# Recognizing a helical surface on an Enterococcus integrase domain

A surface that mixes hydrocarbon with charge poses two problems at once: a binder must cover the nonpolar side chains, and it must compensate polar groups for the water they lose. The integrase SAM-like N-terminal domain-containing protein from Enterococcus presents such a surface, with leucines and phenylalanine set among lysines and glutamates.

Target sequence: MTGKTIKTTRRNFKTKKEAQQALAKLQVDFEQKGLQKTENETFQQVYGLWMETYETTVKEVTYMKTEIKFRKWILPKYGELRVNKVTVRIAQEITNQWAKETDQYRILHSTAKRVFEYAINLGIITTNPLSTL

The minibinder has 88 residues and forms two helices joined by a short loop.

Starting sequence: HPLPGETPEERRARHRRARRRRIRADRLIQRTHRLFQRAARRFQRLLNGGSYRLARVALRRAQRLFARIVALVAEHEEAAEEEEEAAQ

In silico complex, binder last:
């Protein structure tokens, strides 16, 4: 076994042990915080989790283009909104604002809609407020 | 260490395959660990911010990534052992 192979084997065993210890801490932290209300989930929080999943399904260029759409256009309008408080009326108003500023407003709407679809999958909401456009 | 009936050329090929497996497994471990660390940081932010349903989602992701790290470390060890055996 070469010196390089010995070093990578030792490093990777250390990496596994570090991850194991970190995971055990996360589990303890979750148990110690107890049950609290979860009705304050924001669009930005759901978006963050969705993007981690989305990253694995597309090429890097597509991921980066999507990230820019959220950062520039979608998160400024939706990010701090509580997901369960977004209505069809709020969604329509935001899309109308986009329509005044870009020809790409339909793409922005359909892109934001995917985050609400993910929120449905998580059980946070039951209907997608963006589904009507 | 040659296998029964293995030619020197066959042993060199086995060595090269094992080396490629080891290097690839090492790269995947590093990438998966970075993804694990990202999921752990997101978990902590969500937990500290009181979003426990979302924190649970991040915890489950970290658990899956850890399981992948365990499997990849085993793959790396197997490839390293084969590489050493073929190099004797």
């Amino acid at each position: 076994m070469t010196g390089k192979t010995i070093k990578t084997t030792r490093r990777n065993f250390k990496t596994k042990k570090e991850a194991q210890q970190a995971l055990a801490k996360l589990q303890v932290d979750f148990e110690q915080k107890g049950l609290q209300k979860t009705e304050n989930e924001t669009f930005q929080q759901v978006y963050g989790l969705w993007m981690e999943t989305y990253e694995t399904t597309v090429k890097e260029v597509t991921y980066m283009k999507t990230e820019i759409k959220f950062r520039k256009w979608i998160l400024p309008k939706y990010g701090e909104l509580r997901v369960n408080k977004v209505t069809v009326r709020i969604a329509q108003e935001i899309t109308n604002q986009w329509a005044k500023e870009t020809d790409q407003y339909r793409i922005l709407h359909s892109t934001a809609k995917r985050v609400f679809e993910y929120a449905i999958n998580l059980g946070i909401i039951t209907t997608n407020p963006l589904s009507t456009l | 260490h040659p296998l029964p009936g293995e030619t020197p050329e066959e042993r060199r090929a086995r060595h090269r395959r094992a080396r490629r497996r080891r290097i690839r497994a090492d790269r995947l471990i590093q990438r998966t660990h970075r993804l694990f660390q990202r999921a752990a940081r997101r978990f902590q932010r969500l937990l500290n911010g009181g979003s426990y349903r979302l924190a649970r989602v991040a915890l489950r992701r970290a658990q899956r990534l850890f399981a992948r790290i365990v499997a990849l470390v085993a793959e790396h060890e197997e490839a390293a052992e084969e590489e050493e055996e073929a190099a004797q």

Every structure and effect described here comes from computational prediction, not measurement. Each variant is built on the incumbent, the best design so far, and its substitutions are carried forward only if it improves on that design.

## Along the target's N-terminal helix

D26Y replaces a helix 1 aspartate that rests on target Thr8, forms a salt bridge with Arg11 and hydrogen-bonds to Asn12. The prediction is that it leaves the binder holding the target about as tightly. The tyrosine lies against all three residues and hydrogen-bonds to Arg11, so broader packing may offset the lost ion pair.

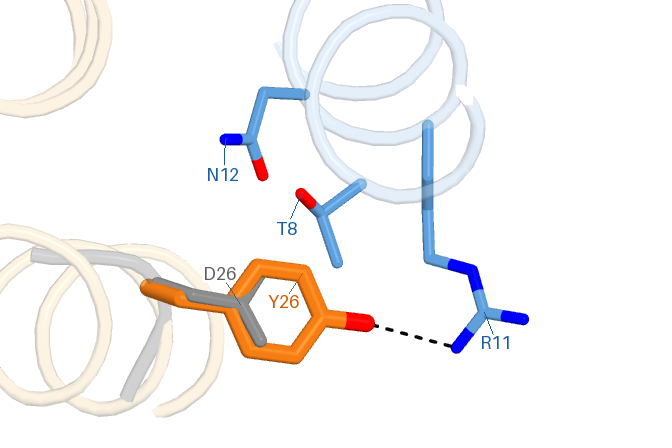
D26Y beside target Thr8, Arg11 and Asn12, with the old side chain gray, the new one orange and target residues blue. The close-ups each come from a single predicted structure, whose polar contacts are dashed; the text counts only contacts that most of the models share.

Q37L/E77R changes one position on each binder helix, neither in steady contact with the target. Following these substitutions, predicted binding is essentially unaltered. The new side chains find no lasting partner either, which may explain the indifference.

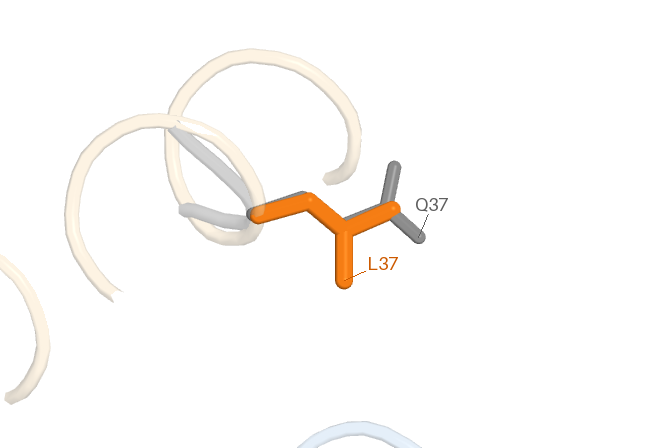
Q37L, with no target residue near enough to be drawn.

A62W/E77W puts two tryptophans on helix 2, where Ala62 grazes target Leu23 and Leu26 and Glu77 has no steady partner. The computed verdict is a far worse binder. No reliable bound arrangement emerges, so new contacts cannot be assigned. An indole may be too large for the space at position 62, although neither substitution is tested alone.

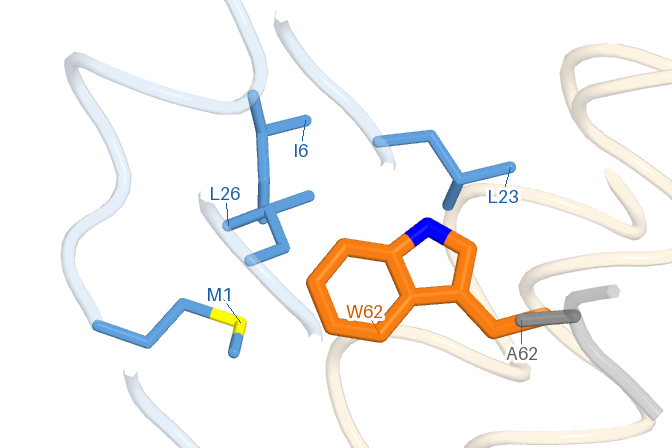
A62W with target Met1, Ile6, Leu23 and Leu26.

H76T shortens a helix 2 residue that hydrogen-bonds to target Thr8 and lies against Thr8 and Thr9. Applied to this binder, it is predicted to be neutral. The threonine only brushes target Asn12, suggesting that the histidine's peripheral contacts contribute little.

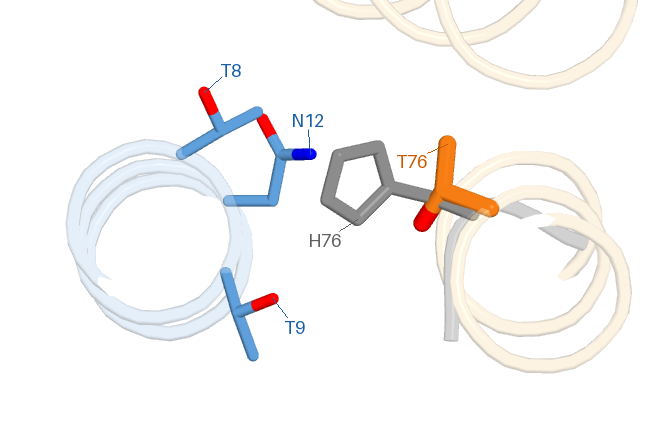
H76T with target Thr8, Thr9 and Asn12.

## Helix 1 and the connecting loop

F43L/S51K alters binder Phe43, which covers target Leu26 and Phe30, and loop residue Ser51, which hydrogen-bonds to target Gln45. Think of the pair as neutral for predicted binding. The leucine reaches only Leu26, while the lysine lies along target Asn40 and Gln45 and bonds to the side chain and backbone of Asn40. A gain at the loop may balance a loss of nonpolar packing.

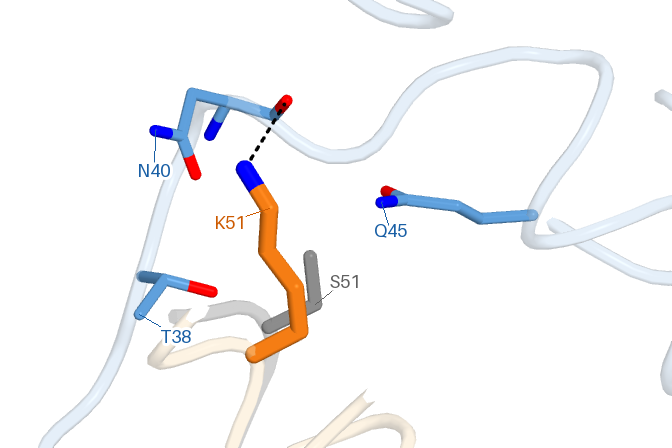
S51K with target Thr38, Asn40 and Gln45.

H33Y/A58S changes binder His33, which rests on target Thr15, and binder Ala58, which skims target Leu49. Set against the incumbent, this variant is a stronger predicted binder and takes its place. The tyrosine spans target Thr15 and Ala19 and hydrogen-bonds to Glu18, while the serine still only skims Leu49.

A ring that both packs and carries a hydroxyl to a carboxylate is the likelier cause, though it is not isolated. Binder Arg61 also gains bonds to target Thr53 and the Leu49 backbone, but these appear in neutral variants too.

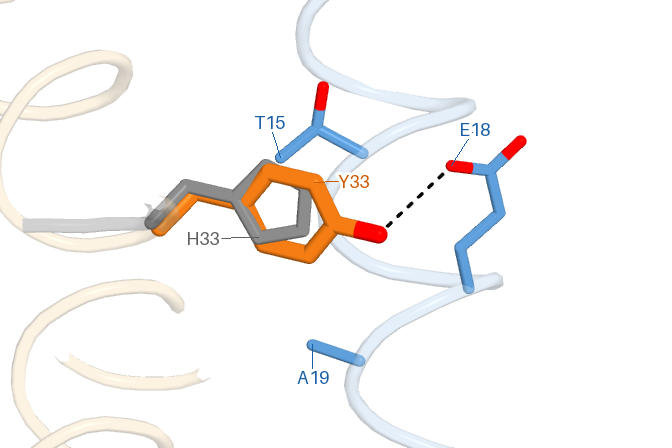
H33Y with target Thr15, Glu18 and Ala19.

A40V/G50D enlarges binder Ala40, which sits against target Leu26, and loop residue Gly50, whose backbone bonds to target Thr38. As modelled, the pair leaves the binder holding less tightly. Both contacts survive, but binder Gln44 loses target Leu26 and Asp29, and binder Leu47 loses target Phe30. The branched valine may displace its neighbours, or the aspartate may strain the turn.

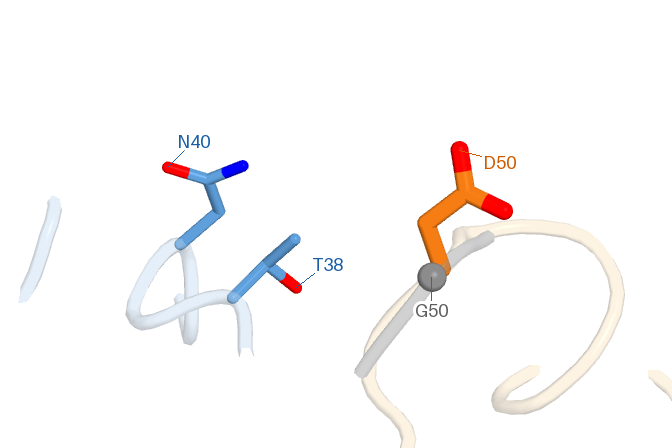
G50D with target Thr38 and Asn40.

R42H replaces a helix 1 arginine that lies across target Gly48, Leu49 and Glu52 and forms a salt bridge with Glu52. After this substitution, computed binding is about the same. The histidine still meets Gly48 and hydrogen-bonds to Glu52, which seems sufficient even though binder Arg38 also loses its bridge to that glutamate.

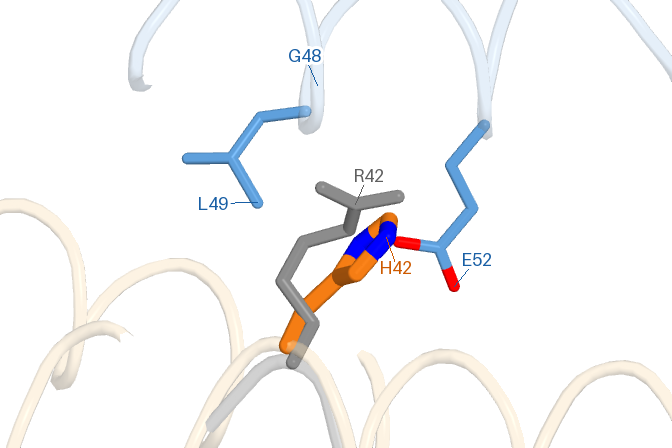
R42H with target Gly48, Leu49 and Glu52.

## The charged flanks and their neighbours

E77R/E78A removes two helix 2 glutamates, neither in steady contact with the target. The pair is predicted to benefit binding, and the variant becomes the incumbent. Neither new residue makes a steady contact, and the distant binder Tyr52 shifts from target Lys33 and Gln36 to Phe30.

The contacts do not explain the gain. Less negative charge may suit the target's basic N-terminal region, but E77R is neutral alongside Q37L, so the arginine alone cannot be credited.

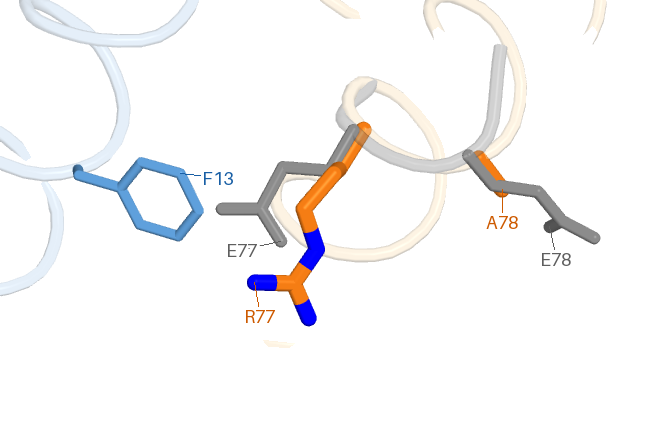
E77R/E78A with target Phe13.

F36Y/R42K adds a hydroxyl to binder Phe36, which nestles among target Ala19, Ala22 and Leu23, and exchanges the binder arginine paired with target Glu52. Think of this as a predicted downgrade. The lysine keeps the salt bridge, whereas the tyrosine bonds to the backbone of Ala19 and Leu23 but packs only against Ala19. Since position 42 tolerates histidine, a polar group intruding on a nonpolar patch is the more plausible cost.

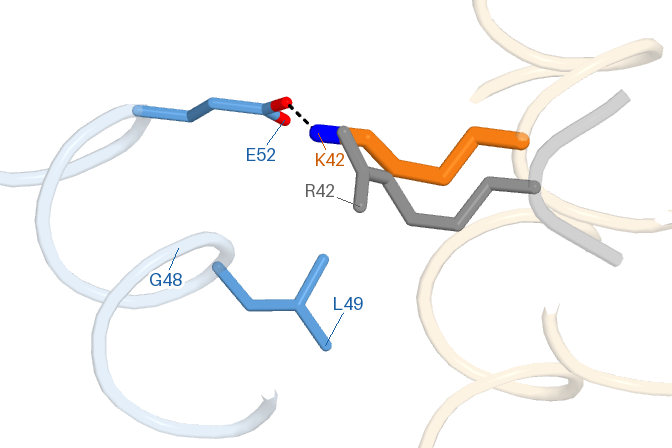
R42K with target Gly48, Leu49 and Glu52.

R42H/R56D again changes the arginine paired with target Glu52, together with binder Arg56, which leans on target Phe30. Compared with the incumbent, the variant is a weaker predicted binder. The histidine behaves as before, and the aspartate still touches Phe30. Because R42H alone is neutral on the previous incumbent, suspicion falls on R56D: a short carboxylate is a poorer partner for an aromatic ring than a long cation.

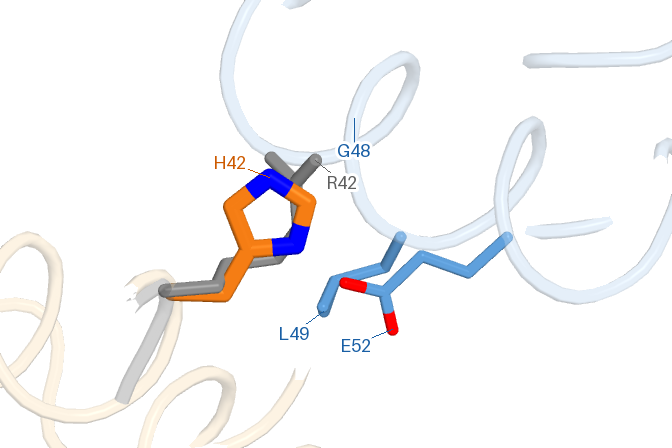
R42H with target Gly48, Leu49 and Glu52.

Y33Q/R38K replaces binder Tyr33, which engages target Thr15, Glu18 and Ala19, and binder Arg38, which bridges target Glu52 and Glu55. The pair is expected to loosen the binder's hold. The glutamine retains only Thr15, and the lysine touches Glu52 but forms a salt bridge only with Glu55. Either loss could matter, as both the ring and the forked guanidinium serve several partners at once.

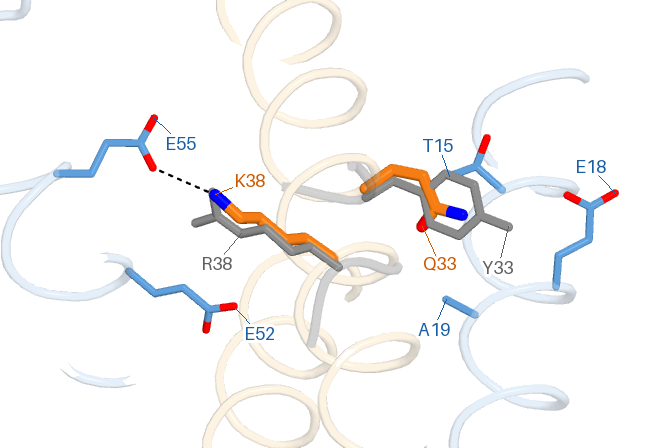
Y33Q/R38K with target Thr15, Glu18, Ala19, Glu52 and Glu55.

L59I/R61Y acts on helix 2. Binder Leu59 covers target Leu26 and Phe30, while binder Arg61 pairs with target Glu52 and bonds to Tyr118 and the Leu49 backbone. Following the change, predicted binding is reduced. The isoleucine trades Phe30 for target Gln27, and the tyrosine merely rests on Glu52. The dismantled polar network is a likely cost, though the shifted packing may contribute.

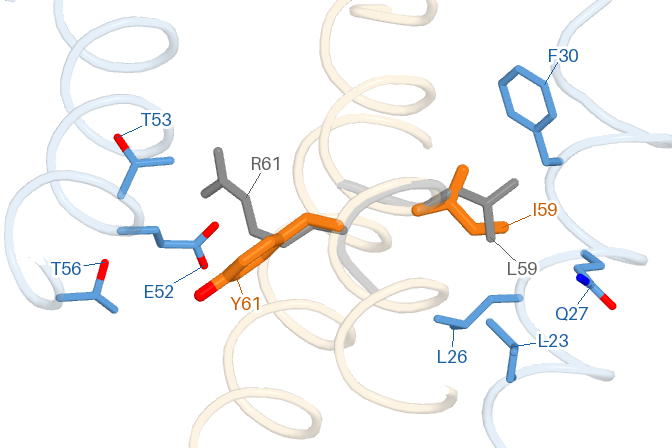
L59I/R61Y with target Leu23, Leu26, Gln27, Phe30, Glu52, Thr53 and Thr56.

## Around the turn and along the helices

G49A adds a methyl group at the end of helix 1, where the glycine backbone bonds to target Asn40. The computed verdict is a better binder, which becomes the incumbent. The alanine only grazes target Asn40 and Gln45. Binder Tyr52 returns from target Phe30 to Lys33 and Gln36, and binder Arg61 settles against target Leu49. With so little direct contact, the benefit may come from alanine's helical preference steadying the approach to the loop.

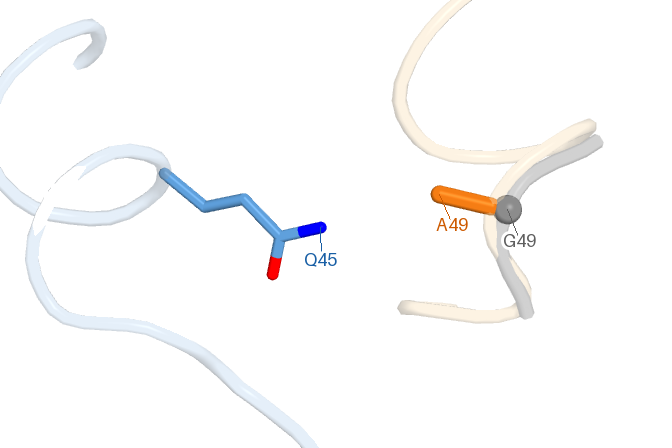
G49A with target Gln45.

F43D/V57Y changes binder Phe43, over target Leu26 and Phe30, and binder Val57, against target Leu49 and Leu122. Applied to the incumbent, it is predicted to be detrimental. The aspartate loses Phe30, and the tyrosine gives up Leu49 while bonding to the Leu122 backbone. Binder Ala40 and Gln44 also part from target Leu26. The neutral variant containing F43L loses Phe30 too, so charge on a nonpolar patch, or bulk at position 57, is the likelier explanation.

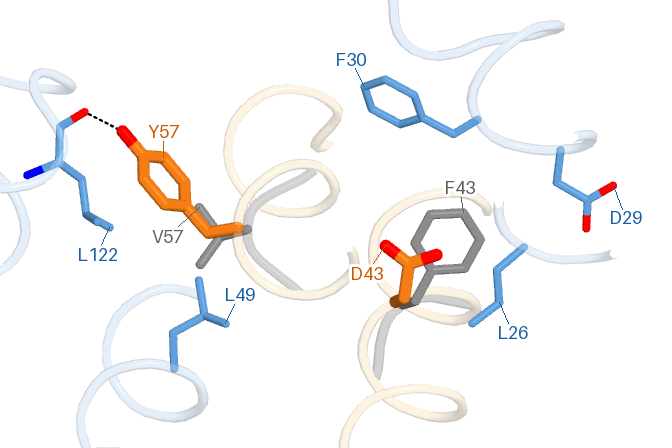
F43D/V57Y with target Leu26, Asp29, Phe30, Leu49 and Leu122.

D26S/V70W shortens the binder aspartate that meets target Thr8, Arg11 and Asn12, and enlarges binder Val70, which touches target Lys16. Think of it as an even exchange in predicted binding. The serine hydrogen-bonds to Arg11 and Asn12, binder Gln30 gains contacts with both, and the tryptophan stays on Lys16. This end of the interface appears able to rearrange at little cost.

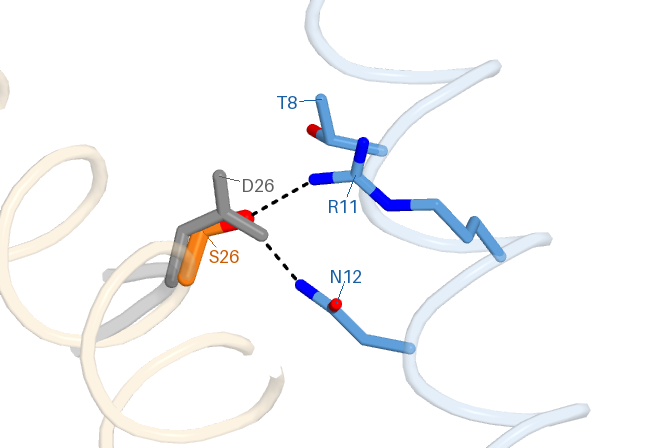
D26S with target Thr8, Arg11 and Asn12.

L54V/R56S trims binder Leu54, seated among target Glu41, Gln45, Leu49 and Ile124, and binder Arg56, beside target Phe30. Set against the incumbent, this variant is predicted to be a far weaker binder. The valine no longer reaches Gln45 or Ile124, while the serine still touches Phe30. An underfilled pocket is a plausible cause, but both variants that replace Arg56 fare worse, so its loss may share the blame.

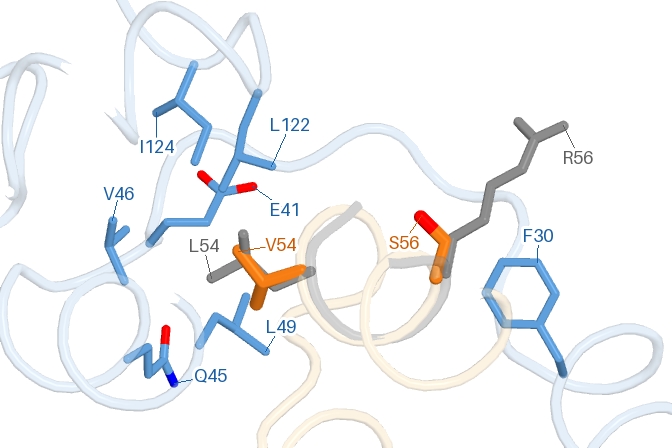
L54V/R56S with target Phe30, Glu41, Gln45, Val46, Leu49, Leu122 and Ile124.

R53M/V70A replaces binder Arg53, which pairs with target Glu41 and lies on Ile124, and binder Val70, next to target Lys16. The prediction is that it leaves the binder holding less tightly. The methionine only brushes target Glu41, Leu122 and Ile124, and the alanine scarcely reaches Lys16. Since binder Phe66 picks up contact with that lysine, the missing salt bridge may be the greater loss.

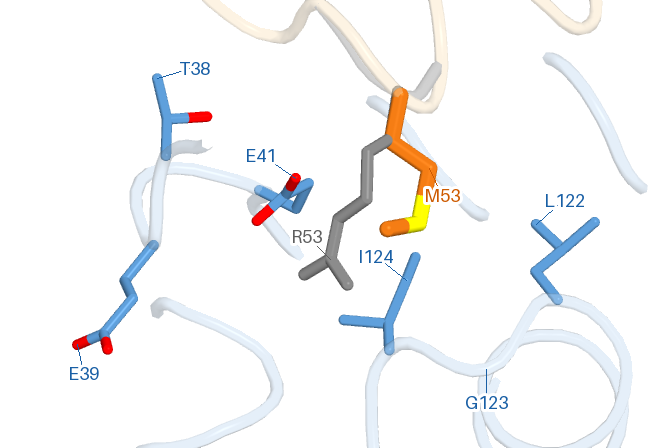
R53M with target Thr38, Glu39, Glu41, Leu122, Gly123 and Ile124.

## The interface as a whole

The best design carries H33Y/G49A/A58S/E77R/E78A. It is predicted to bind far better than the starting design, and its interface is modelled with confidence.

Final sequence: HPLPGETPEERRARHRRARRRRIRADRLIQRTYRLFQRAARRFQRLLNAGSYRLARVSLRRAQRLFARIVALVAEHRAAAEEEEEAAQ

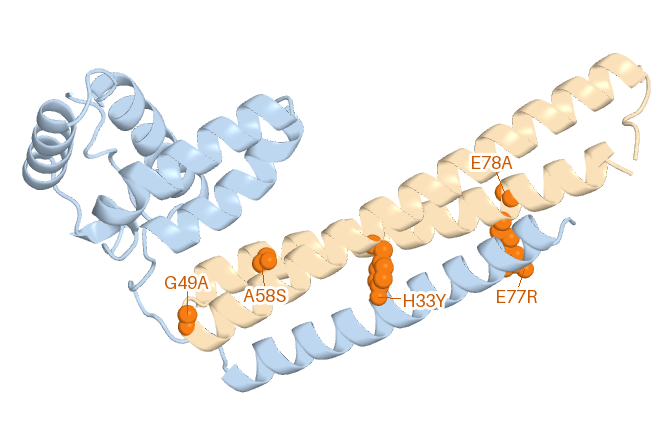
The final complex, with the target pale blue, the binder pale orange and side chains that differ from the start as orange spheres.

The predictions favor a binder that covers two nonpolar patches with closely fitting side chains, although most of the evidence comes from paired substitutions. Binder Phe36, Phe43 and Leu59 cover the strip formed by target Ala19, Leu23, Leu26 and Phe30, while binder Leu54 and Val57 cover target Leu49, Leu122 and Ile124.

Around these patches, they favor binder arginines at 38, 53 and 61 facing target glutamates, another at 56 beside target Phe30, and a tyrosine at 33 reaching target Glu18. Alanine at binder position 49 and a less acidic pair at 77 and 78 are also preferred, despite making little or no contact. Binder positions 26, 42 and 76 accept some other polar residues.

The changes to avoid in the binder, by the same predictions, are added bulk at 40, 57 or 62, polar groups at 36 or 43, aspartate at 50 or 56, and any replacement that shortens the reach of Leu54 or strips the charge from Arg53 or Arg61.